Editing an antibody against D,D-heptose 1,7-bisphosphate phosphatase

A glutamate projecting from a helix was the landmark of the site on the target, the bacterial enzyme D,D-heptose 1,7-bisphosphate phosphatase. The binder set against it was an antibody Fv, made of heavy-chain (HC) and light-chain (LC) variable domains. All structures and binding effects here were computed, and experiments might show something different.

Target sequence: MEKNNCIMTKKYIFLDRDGVIFKYRQNRYVNCVDDIEYIDGSLLALKKLHSAGVSVIVISNQAGVGKGLMMTEALSKITERMLDDAAKAGGEILDVFYCTHNVDENCDCRKPRPGLIFSAAKKYGFDPSKTYLIGDNISDIEAGRNGGCKTILVKTGNAALKPSDEWTAKPDFIEPDLLSAVKRVLNEDFGLI

Starting antibody: VH: QVQLVQSGAEVKKPGSSVKVSCKASGYTFTVSHINWVRQAPGQGLEWMGRVNVFYGKTDYAEKFKKRVTITADKSTSTAYMELSSLRSEDTAVYYCARELLWSNALDYWGQGTLVTVSS VL: EIVLTQSPDFQSVTPKEKVTITCSANSAISDVYWYQQKPDQSPKLWVHGTSNLASGVPSRFSGSGSGTDFTLTINSLEAEDAATYYCHHYYNLPLTFGGGTKVEIK

A model of the two together, with the target as the first chain:
Amino acid sequence: MEKNNCIMTKKYIFLDRDGVIFKYRQNRYVNCVDDIEYIDGSLLALKKLHSAGVSVIVISNQAGVGKGLMMTEALSKITERMLDDAAKAGGEILDVFYCTHNVDENCDCRKPRPGLIFSAAKKYGFDPSKTYLIGDNISDIEAGRNGGCKTILVKTGNAALKPSDEWTAKPDFIEPDLLSAVKRVLNEDFGLI
Amino acid sequence: QVQLVQSGAEVKKPGSSVKVSCKASGYTFTVSHINWVRQAPGQGLEWMGRVNVFYGKTDYAEKFKKRVTITADKSTSTAYMELSSLRSEDTAVYYCARELLWSNALDYWGQGTLVTVSS
Amino acid sequence: EIVLTQSPDFQSVTPKEKVTITCSANSAISDVYWYQQKPDQSPKLWVHGTSNLASGVPSRFSGSGSGTDFTLTINSLEAEDAATYYCHHYYNLPLTFGGGTKVEIK
């Protein structure tokens, strides 16, 4: 009897969407495909993660759907474009987890609550403490800590404007952008270039 | 208007195969799973498996894993379920159902396809 | 594998009375999802994420529960509510259903 013991440990990472992959729109939100703009280097970051065998899971609050401000189909088209653009750039987004509740629905999935992290970890059978959450907002960092992840705050969104002593959760690392954050993750915890 | 329209009823002999189609319209097909659920006469719902339409990746219930193949054709917005080595206990109504990638719900169902396996 | 056990299998209820349907998992799960099925029809999503009513579902329906025990309640039964109700989970694979609870008008 011949046993095949080639074990490839699947590795995962959580990325916020707005302010991490997409440019943050301070006065307007991403409500349609035409609103999509990528942060410089974000598609390359997705390529580097894919090439290193790290599976990307996007988590995002999308309360506009629950408020009736955005149609579910619009979110679907934005998501299709994001998946397609990542694939064309040589990357891959394994899955997306959105909280589409209205803010007053008291759900457990809206960040800073960790429900989306737990849902993804259960779905793919991994320990969140073995990965990172990369976000642009302190609510992302708080969600990551509540979920047991290591956390990286990127400066491509709005949250870096607050003094660090007012933060409800402190990130484990701060990086300028997603590409820099990914290079850190690949060099330090996954032993890859 | 989201619709899932399935192929028509089939009568099959034991040992043969059946391939049921599920044509989707009114939504972005690729950002979904298509799930297949069957219901034997007078019985409950039984999940068979699903396909991630964007990547073509599948998950199968262990009971069906050796006999079922679930596929999706992006160009025609159509999913397929093929069940081989049919037995009389495979007589059931077969449903396709949409699962949006970020939801854990089967929010739209096809009309069902009756497959009758008789010797 | 998660096994969902529904109770009762069947109930016949006088109009306007309360209906309670339970769904018990053999180990803790995060949420259940409820489907309504009328004879010769496809199932319809009725409640998602344990307590959130699907679009068009009357407010007389409510869902609750956590851990291993979940409930679908109809607080005042109407004639159109006569159907079979199934609970369902997405905790892990396979994505199993409960055995169903048939509700009839007495």
């Amino acid at each position: 009897m011949e046993k095949n013991n080639c074990i490839m440990t699947k590795k995962y990472i959580f990325l916020d969407r707005d302010g991490v992959i997409f440019k943050y729109r301070q006065n307007r939100y991403v409500n349609c495909v035409d609103d999509i703009e990528y942060i410089d280097g974000s598609l390359l970051a997705l390529k580097k993660l894919h090439s290193a065998g790290v599976s990307v899971i996007v988590i995002s609050n999308q309360a506009g759907v629950g408020k009736g401000l955005m149609m579910t189909e619009a979110l679907s088209k934005i998501t299709e474009r994001m998946l397609d653009d990542a694939a064309k750039a040589g990357g891959e987004i394994l899955d997306v987890f959105y909280c589409t509740h209205n803010v007053d629905e008291n759900c457990d999935c809206r960040k800073p609550r960790p429900g989306l992290i737990f849902s993804a970890a259960k779905k793919y059978g991994f320990d969140p403490s073995k990965t990172y959450l990369i976000g642009d907002n302190i609510s992302d960092i708080e969600a990551g800590r509540n979920g047991g992840c290591k956390t990286i705050l990127v400066k491509t969104g709005n949250a870096a404007l607050k003094p660090s002593d007012e933060w409800t959760a402190k990130p484990d690392f701060i990086e300028p952008d997603l590409l820099s954050a990914v290079k850190r993750v690949l060099n330090e915890d996954f032993g890859l270039i | 208007q989201v619709q899932l329209v399935q192929s028509g009823a089939e009568v099959k002999k034991p040992g043969s195969s059946v391939k049921v189609s599920c044509k989707a319209s009114g939504y972005t097909f690729t950002v979904s799973h298509i799930n297949w659920v069957r219901q034997a006469p007078g019985q409950g719902l039984e999940w068979m498996g699903r396909v991630n339409v964007f990547y073509g990746k599948t998950d199968y219930a262990e009971k069906f894993k050796k006999r079922v193949t679930i596929t999706a054709d992006k160009s025609t917005s159509t999913a397929y379920m093929e069940l081989s080595s049919l037995r009389s206990e495979d007589t059931a109504v077969y449903y396709c159902a949409r699962e949006l990638l970020w939801s854990n719900a089967l929010d739209y169902w096809g009309q069902g396809t009756l497959v009758t396996v008789s010797s | 594998e998660i096994v969902l056990t529904q109770s009762p299998d069947f109930q016949s209820v006088t109009p306007k009375e309360k209906v309670t349907i339970t769904c018990s998992a053999n180990s803790a799960i995060s949420d259940v999802y409820w489907y309504q099925q009328k004879p010769d029809q496809s199932p319809k999503l009725w409640v998602h994420g344990t307590s959130n009513l699907a679009s068009g579902v009357p407010s007389r329906f409510s869902g609750s529960g956590s851990g291993t025990d979940f409930t679908l309640t109809i607080n005042s039964l109407e004639a159109e509510d006569a159907a079979t109700y199934y609970c369902h989970h997405y905790y892990n694979l396979p994505l199993t259903f409960g055995g169903g609870t048939k509700v009839e008008i007495k």

Numbering runs sequentially along each chain. Antibody residues carry HC or LC, and residues without a prefix belong to the target.

The landmark, Glu80, lay on a helix with Glu73, Ser76, Leu83 and Asp84. Beside it, a loop from Glu92 to Leu94 led into a strand bearing Asp95, Val96 and Tyr98, while another helix presented Lys122 and Lys123. The antibody met this surface mainly through its HC binding loops, or CDRs. Each variant was made from, and compared with, the best design so far, called the parent sequence.

HC Tyr55Ile, in CDR-H2, was computed to be negative for binding. The tyrosine had rested against Glu92 and Ile93 and hydrogen-bonded to the Ile93 backbone. Isoleucine has neither ring nor hydroxyl, and it branches close to the main chain. The variant could not be placed reliably on the target, leaving it unclear which difference mattered.

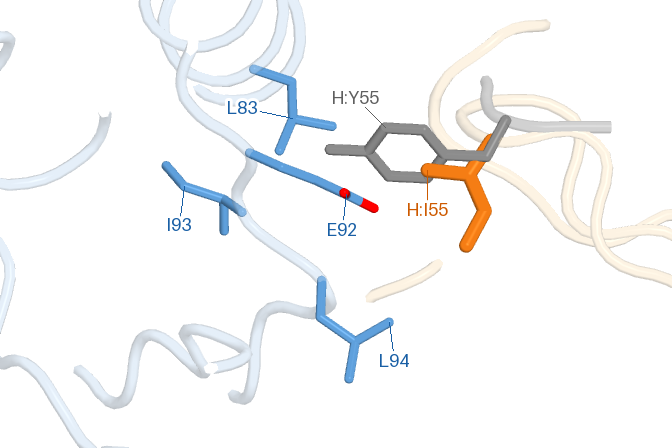
HC Tyr55Ile laid onto the parent's pose, with the old side chain gray, the new one orange, and target residues Leu83, Glu92, Ile93 and Leu94 blue. Each close-up shows one of several predicted models, with close polar atoms joined by dashes; a bond that most other predictions lack is treated as absent in the text.

With HC Thr30Val, in CDR-H1, predicted binding went down. The threonine had formed a hydrogen bond with Glu80, and the variant had no dependable bound structure. Valine is nearly the same shape but carries a methyl in place of the hydroxyl, so the likely cost was depriving the carboxylate of a hydrogen-bond donor.

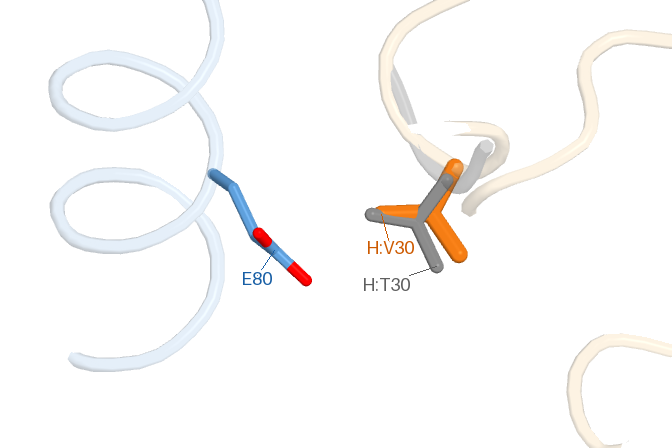
HC Thr30Val beside target Glu80.

Introducing HC Trp102Tyr into CDR-H3 brought a decline in modelled binding. The tryptophan had spanned helix and strand, touching Leu75, Ser76, Val96, Phe97 and Tyr98. The variant's placement was uncertain, but tyrosine's single ring probably could not cover the same surface as the broader indole.

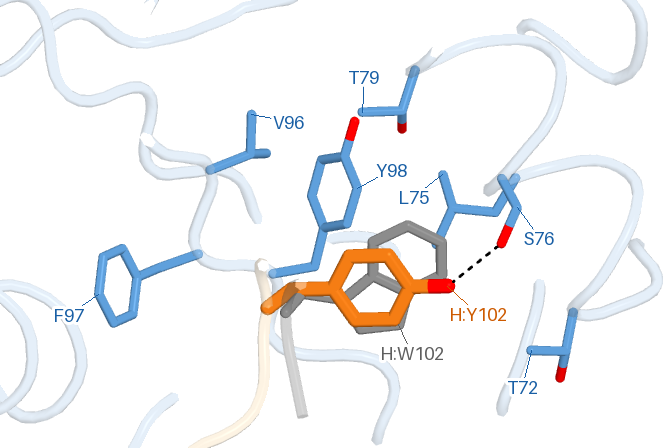
HC Trp102Tyr among target residues including Leu75, Ser76, Val96, Phe97 and Tyr98.

Against the parent sequence, HC Leu101Glu came out negative for predicted binding. This CDR-H3 leucine had only grazed Leu83, Asp95 and Val96. No trustworthy complex emerged for the variant, though a carboxylate would plausibly be ill suited to a spot lined by hydrophobic side chains and another acid.

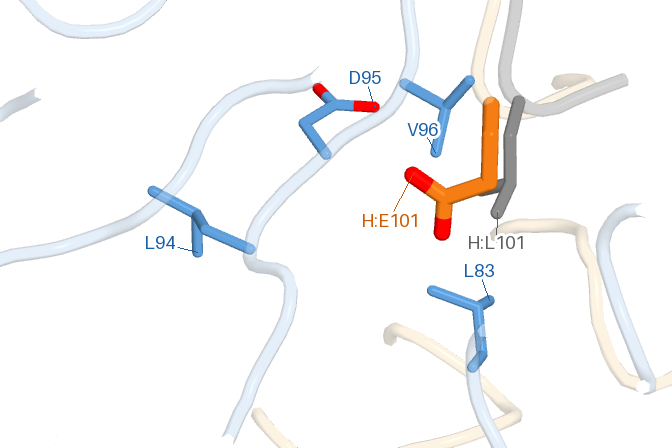
HC Leu101Glu near target Leu83, Leu94, Asp95 and Val96.

With HC Phe54Leu, in CDR-H2, computed binding fell. The phenylalanine had lain against Leu83 and Asp84, and the model could not settle on a position for the variant. Both side chains are hydrophobic, which suggested that the ring's flat shape or reach mattered too.

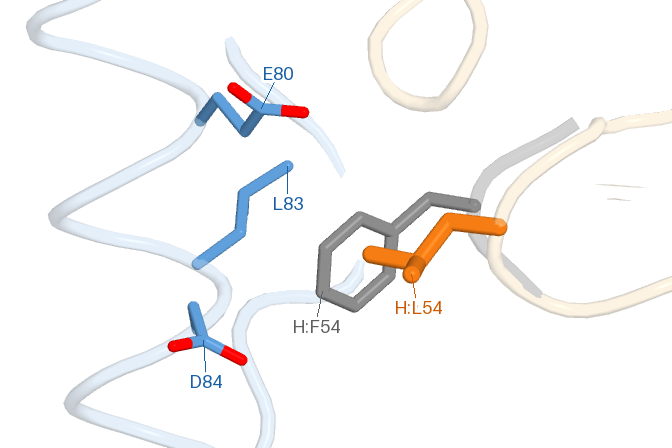
HC Phe54Leu laid onto the parent's pose, with target Glu80, Leu83 and Asp84.

Introducing HC Tyr55Leu gave a large improvement in predicted binding. The leucine gave up the tyrosine's contacts with Ile93, including the backbone hydrogen bond, and nestled against Glu92 and Leu94. Next door, HC Phe54 gained contact with Ala87. That hydrogen bond was evidently dispensable. Since isoleucine had fared worse with the same atoms, shape was the likely distinction: leucine branches one carbon farther from the backbone and may have fitted the target loop more easily. This variant became the parent sequence.

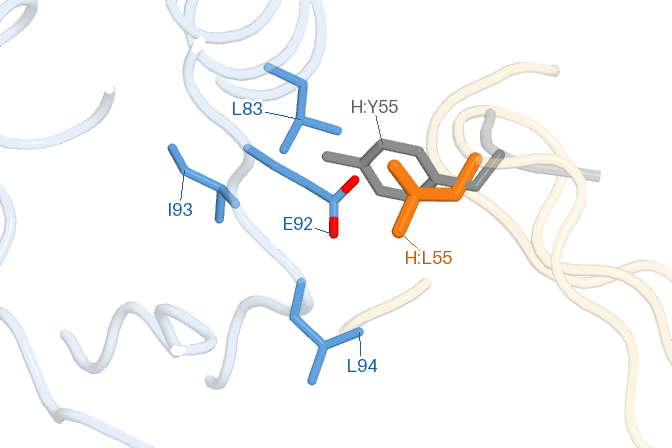
HC Tyr55Leu with target Leu83, Glu92, Ile93 and Leu94.

The combination of HC Leu55Ile, HC Lys57Arg and LC Tyr91Phe was computed to be strongly negative for binding. In the parent sequence, HC Leu55 had touched Glu92 and Leu94, HC Lys57 had made a salt bridge with Glu92, and LC Tyr91 in CDR-L3 had leaned on Lys122 and hydrogen-bonded to it. The variant yielded no reliable structure. Isoleucine was a suspect given its earlier showing, but the bulkier arginine or the missing LC hydroxyl could also have contributed.

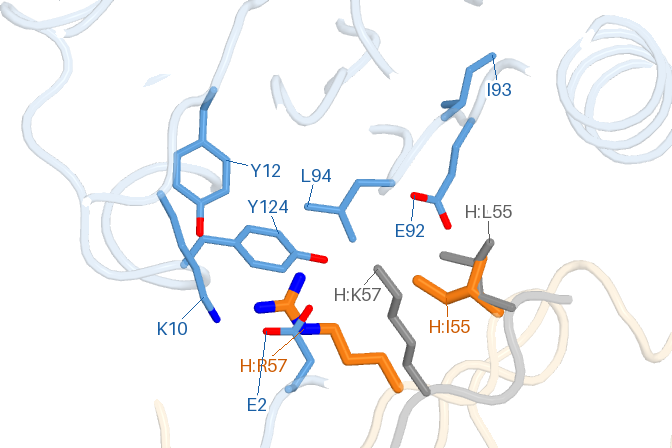
HC Lys57Arg and HC Leu55Ile with target residues including Glu92, Ile93, Leu94 and Tyr124.

With HC His33Tyr, HC Asn52Gln and HC Phe54Tyr together, predicted binding went up. In CDR-H1, HC His33 had scarcely reached Lys123, whereas the tyrosine hydrogen-bonded to both Asp95 and Lys123. In CDR-H2, HC Asn52 had only brushed Leu94, and the longer glutamine bonded to its backbone. HC Tyr54 kept a ring against Leu83 and Asp84, though no longer against Ala87, and added hydrogen bonds to their backbones and to the Asp84 side chain.

Elsewhere, HC Lys57 exchanged its Glu92 salt bridge for contact with Leu94, and HC Trp102 lost touch with Val96. Longer polar side chains reaching new partners probably outweighed these losses, although no single edit could take the credit. All three were carried into the new parent sequence.

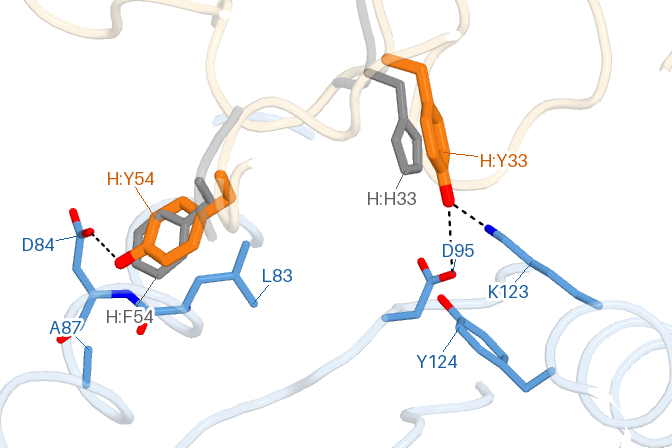
HC Phe54Tyr and HC His33Tyr with target Leu83, Asp84, Ala87, Asp95, Lys123 and Tyr124.

Introducing HC Tyr54His produced no real shift in modelled binding. Histidine stayed against Leu83 but lost the tyrosine's hydrogen bonds to the helix, bonding to the Ile93 backbone instead, while HC Thr28 gained contact with Ser76. A different polar ring could apparently compensate by finding a different partner. The parent sequence kept its tyrosine.

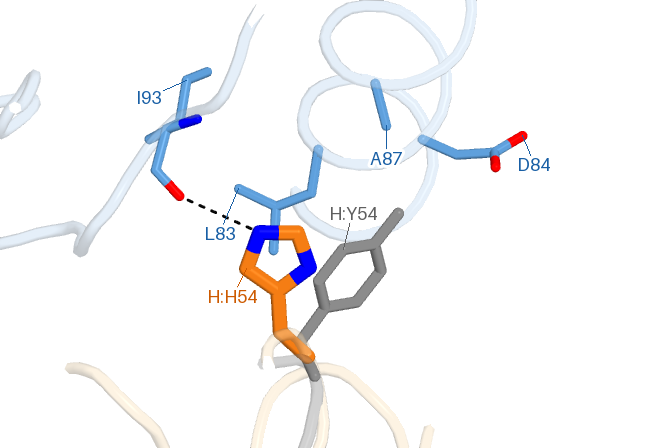
HC Tyr54His with target Leu83, Asp84, Ala87 and Ile93.

HC Leu101Lys was strongly negative for computed binding relative to the parent sequence. The leucine had by now been resting on Val96, and the variant could not be positioned with confidence. Nearby Asp95 might have seemed a partner for lysine, but charges of both signs had now fared poorly. The likely reason was the cost of stripping water from a charged group in a largely hydrophobic spot.

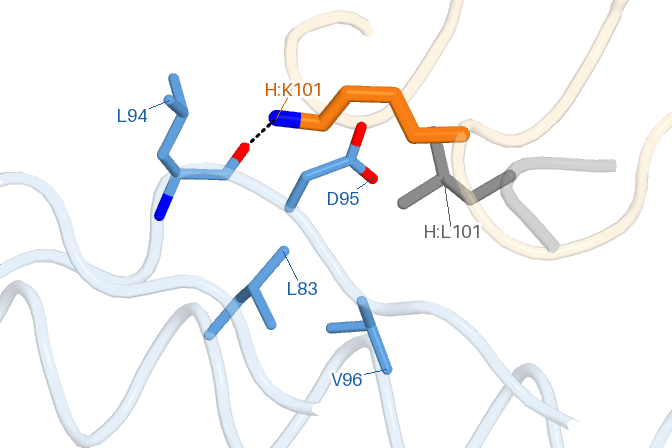
HC Leu101Lys near target Leu83, Leu94, Asp95 and Val96.

With HC Tyr54Lys, HC Leu101Ile and HC Trp102Tyr, predicted binding dropped sharply. The edits removed the ring lying on Leu83 and Asp84, reshaped the side chain on Val96, and shrank the one covering Leu75, Ser76 and Tyr98. There was no convincing complex from which to read new contacts. HC Trp102Tyr had already been unfavorable alone, but its share here could not be separated from the others.

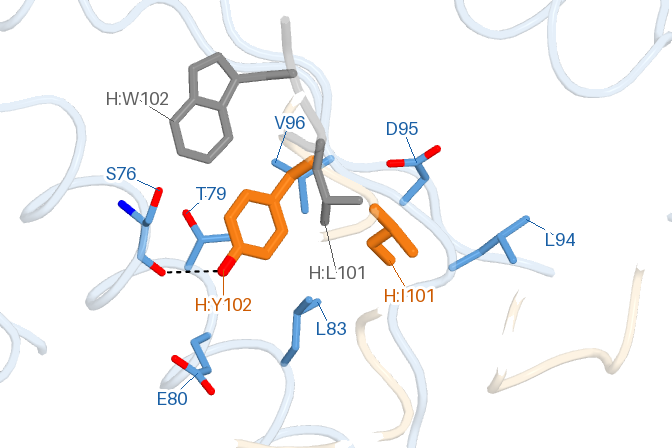
HC Trp102Tyr and HC Leu101Ile with target residues including Ser76, Thr79, Leu83 and Val96.

Introducing HC Leu101Met led to an improvement in computed binding. Where leucine had pressed only on Val96, methionine lay against Leu83, Asp95 and Val96. Its longer, unbranched side chain probably filled the space between helix and strand without burying a charge, as glutamate or lysine would have done. This variant became the parent sequence.

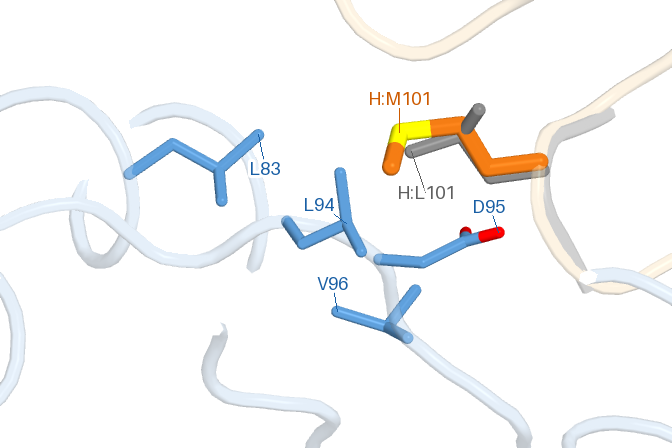
HC Leu101Met near target Leu83, Leu94, Asp95 and Val96.

HC Tyr33Ala was predicted to be negative for binding. The hydrogen bonds to Asp95 and Lys123 disappeared, and alanine made no lasting contact. Although HC Trp102 regained Val96, HC Gln52 lost its bond to the Leu94 backbone and HC Tyr54 lost its bonds to Asp84. This single edit showed that HC Tyr33 mattered in the model, perhaps partly by holding CDR-H2 in position.

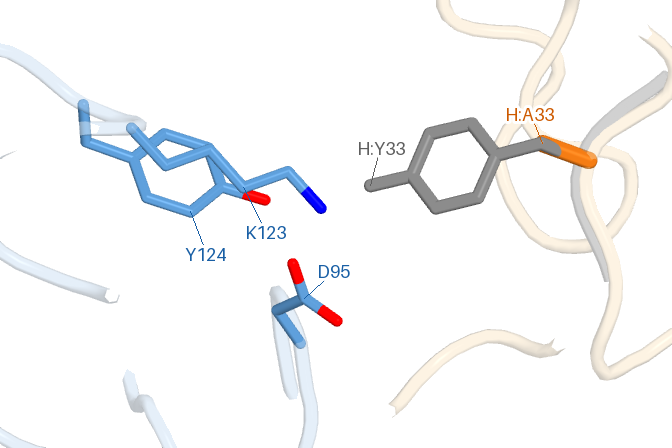
HC Tyr33Ala with target Asp95, Lys123 and Tyr124.

With LC Tyr90Leu, in CDR-L3, modelled binding stayed about where it was. Neither side chain engaged the target consistently, which probably explained the tolerance. HC Trp102 picked up a contact with Thr79 without evident benefit, and the edit was not kept.

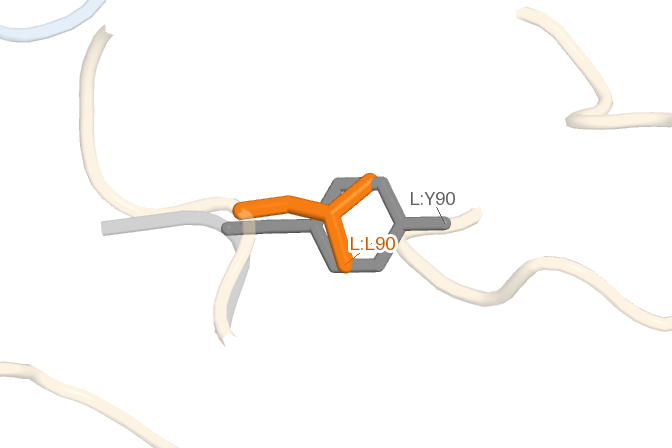
LC Tyr90Leu, with no target residue close enough to be drawn.

Introducing HC Thr30Ser made no appreciable difference to predicted binding. Serine preserved the hydrogen bond to Glu80. Read alongside the valine variant, this suggested that threonine's hydroxyl did the work and its methyl added little. The parent sequence remained unchanged.

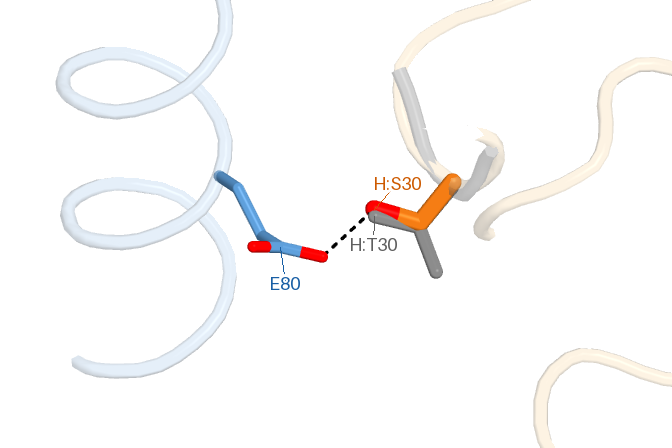
HC Thr30Ser beside target Glu80.

The best design overall carried HC His33Tyr, HC Asn52Gln, HC Phe54Tyr, HC Tyr55Leu and HC Leu101Met, with the LC unaltered. It was predicted to bind far better than the starting antibody, and its interface was modelled with confidence.

Final antibody: VH: QVQLVQSGAEVKKPGSSVKVSCKASGYTFTVSYINWVRQAPGQGLEWMGRVQVYLGKTDYAEKFKKRVTITADKSTSTAYMELSSLRSEDTAVYYCARELMWSNALDYWGQGTLVTVSS VL: EIVLTQSPDFQSVTPKEKVTITCSANSAISDVYWYQQKPDQSPKLWVHGTSNLASGVPSRFSGSGSGTDFTLTINSLEAEDAATYYCHHYYNLPLTFGGGTKVEIK

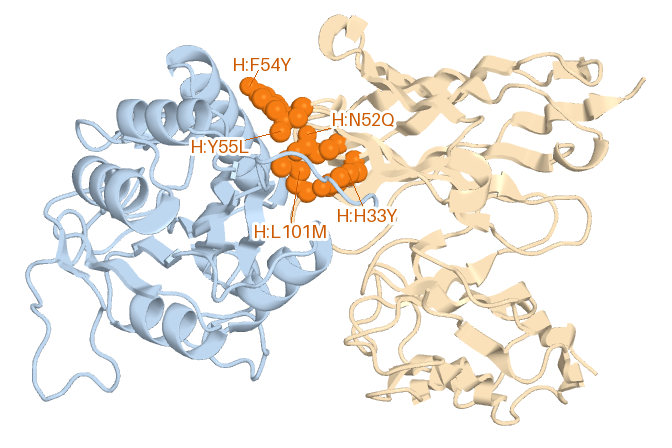
The whole final complex, with the target pale blue, the antibody pale orange, and side chains that differ from the start as orange spheres.

The predictions favored a binder that covered the target's helix, strand and adjoining loop with well-fitted hydrophobic side chains. That meant tryptophan at HC 102 over Leu75, Ser76 and Tyr98, methionine at HC 101 between Leu83 and Val96, and leucine at HC 55 against Glu92 and Leu94. Around these, they favored a small hydroxyl-bearing residue at HC 30 for Glu80, tyrosine at HC 33 for Asp95 and Lys123, and a ring at HC 54 on Leu83, where tyrosine and histidine served about equally. Glutamine at HC 52 reached the Leu94 backbone, though it was never tested alone. HC Thr28 and HC Val31 on the helix, and LC Tyr91 on Lys122, were contacts retained from the start. The choices to avoid, by these predictions, were a charge at HC 101, a smaller ring at HC 102, isoleucine at HC 55, leucine at HC 54, alanine at HC 33, and loss of the hydroxyl at HC 30.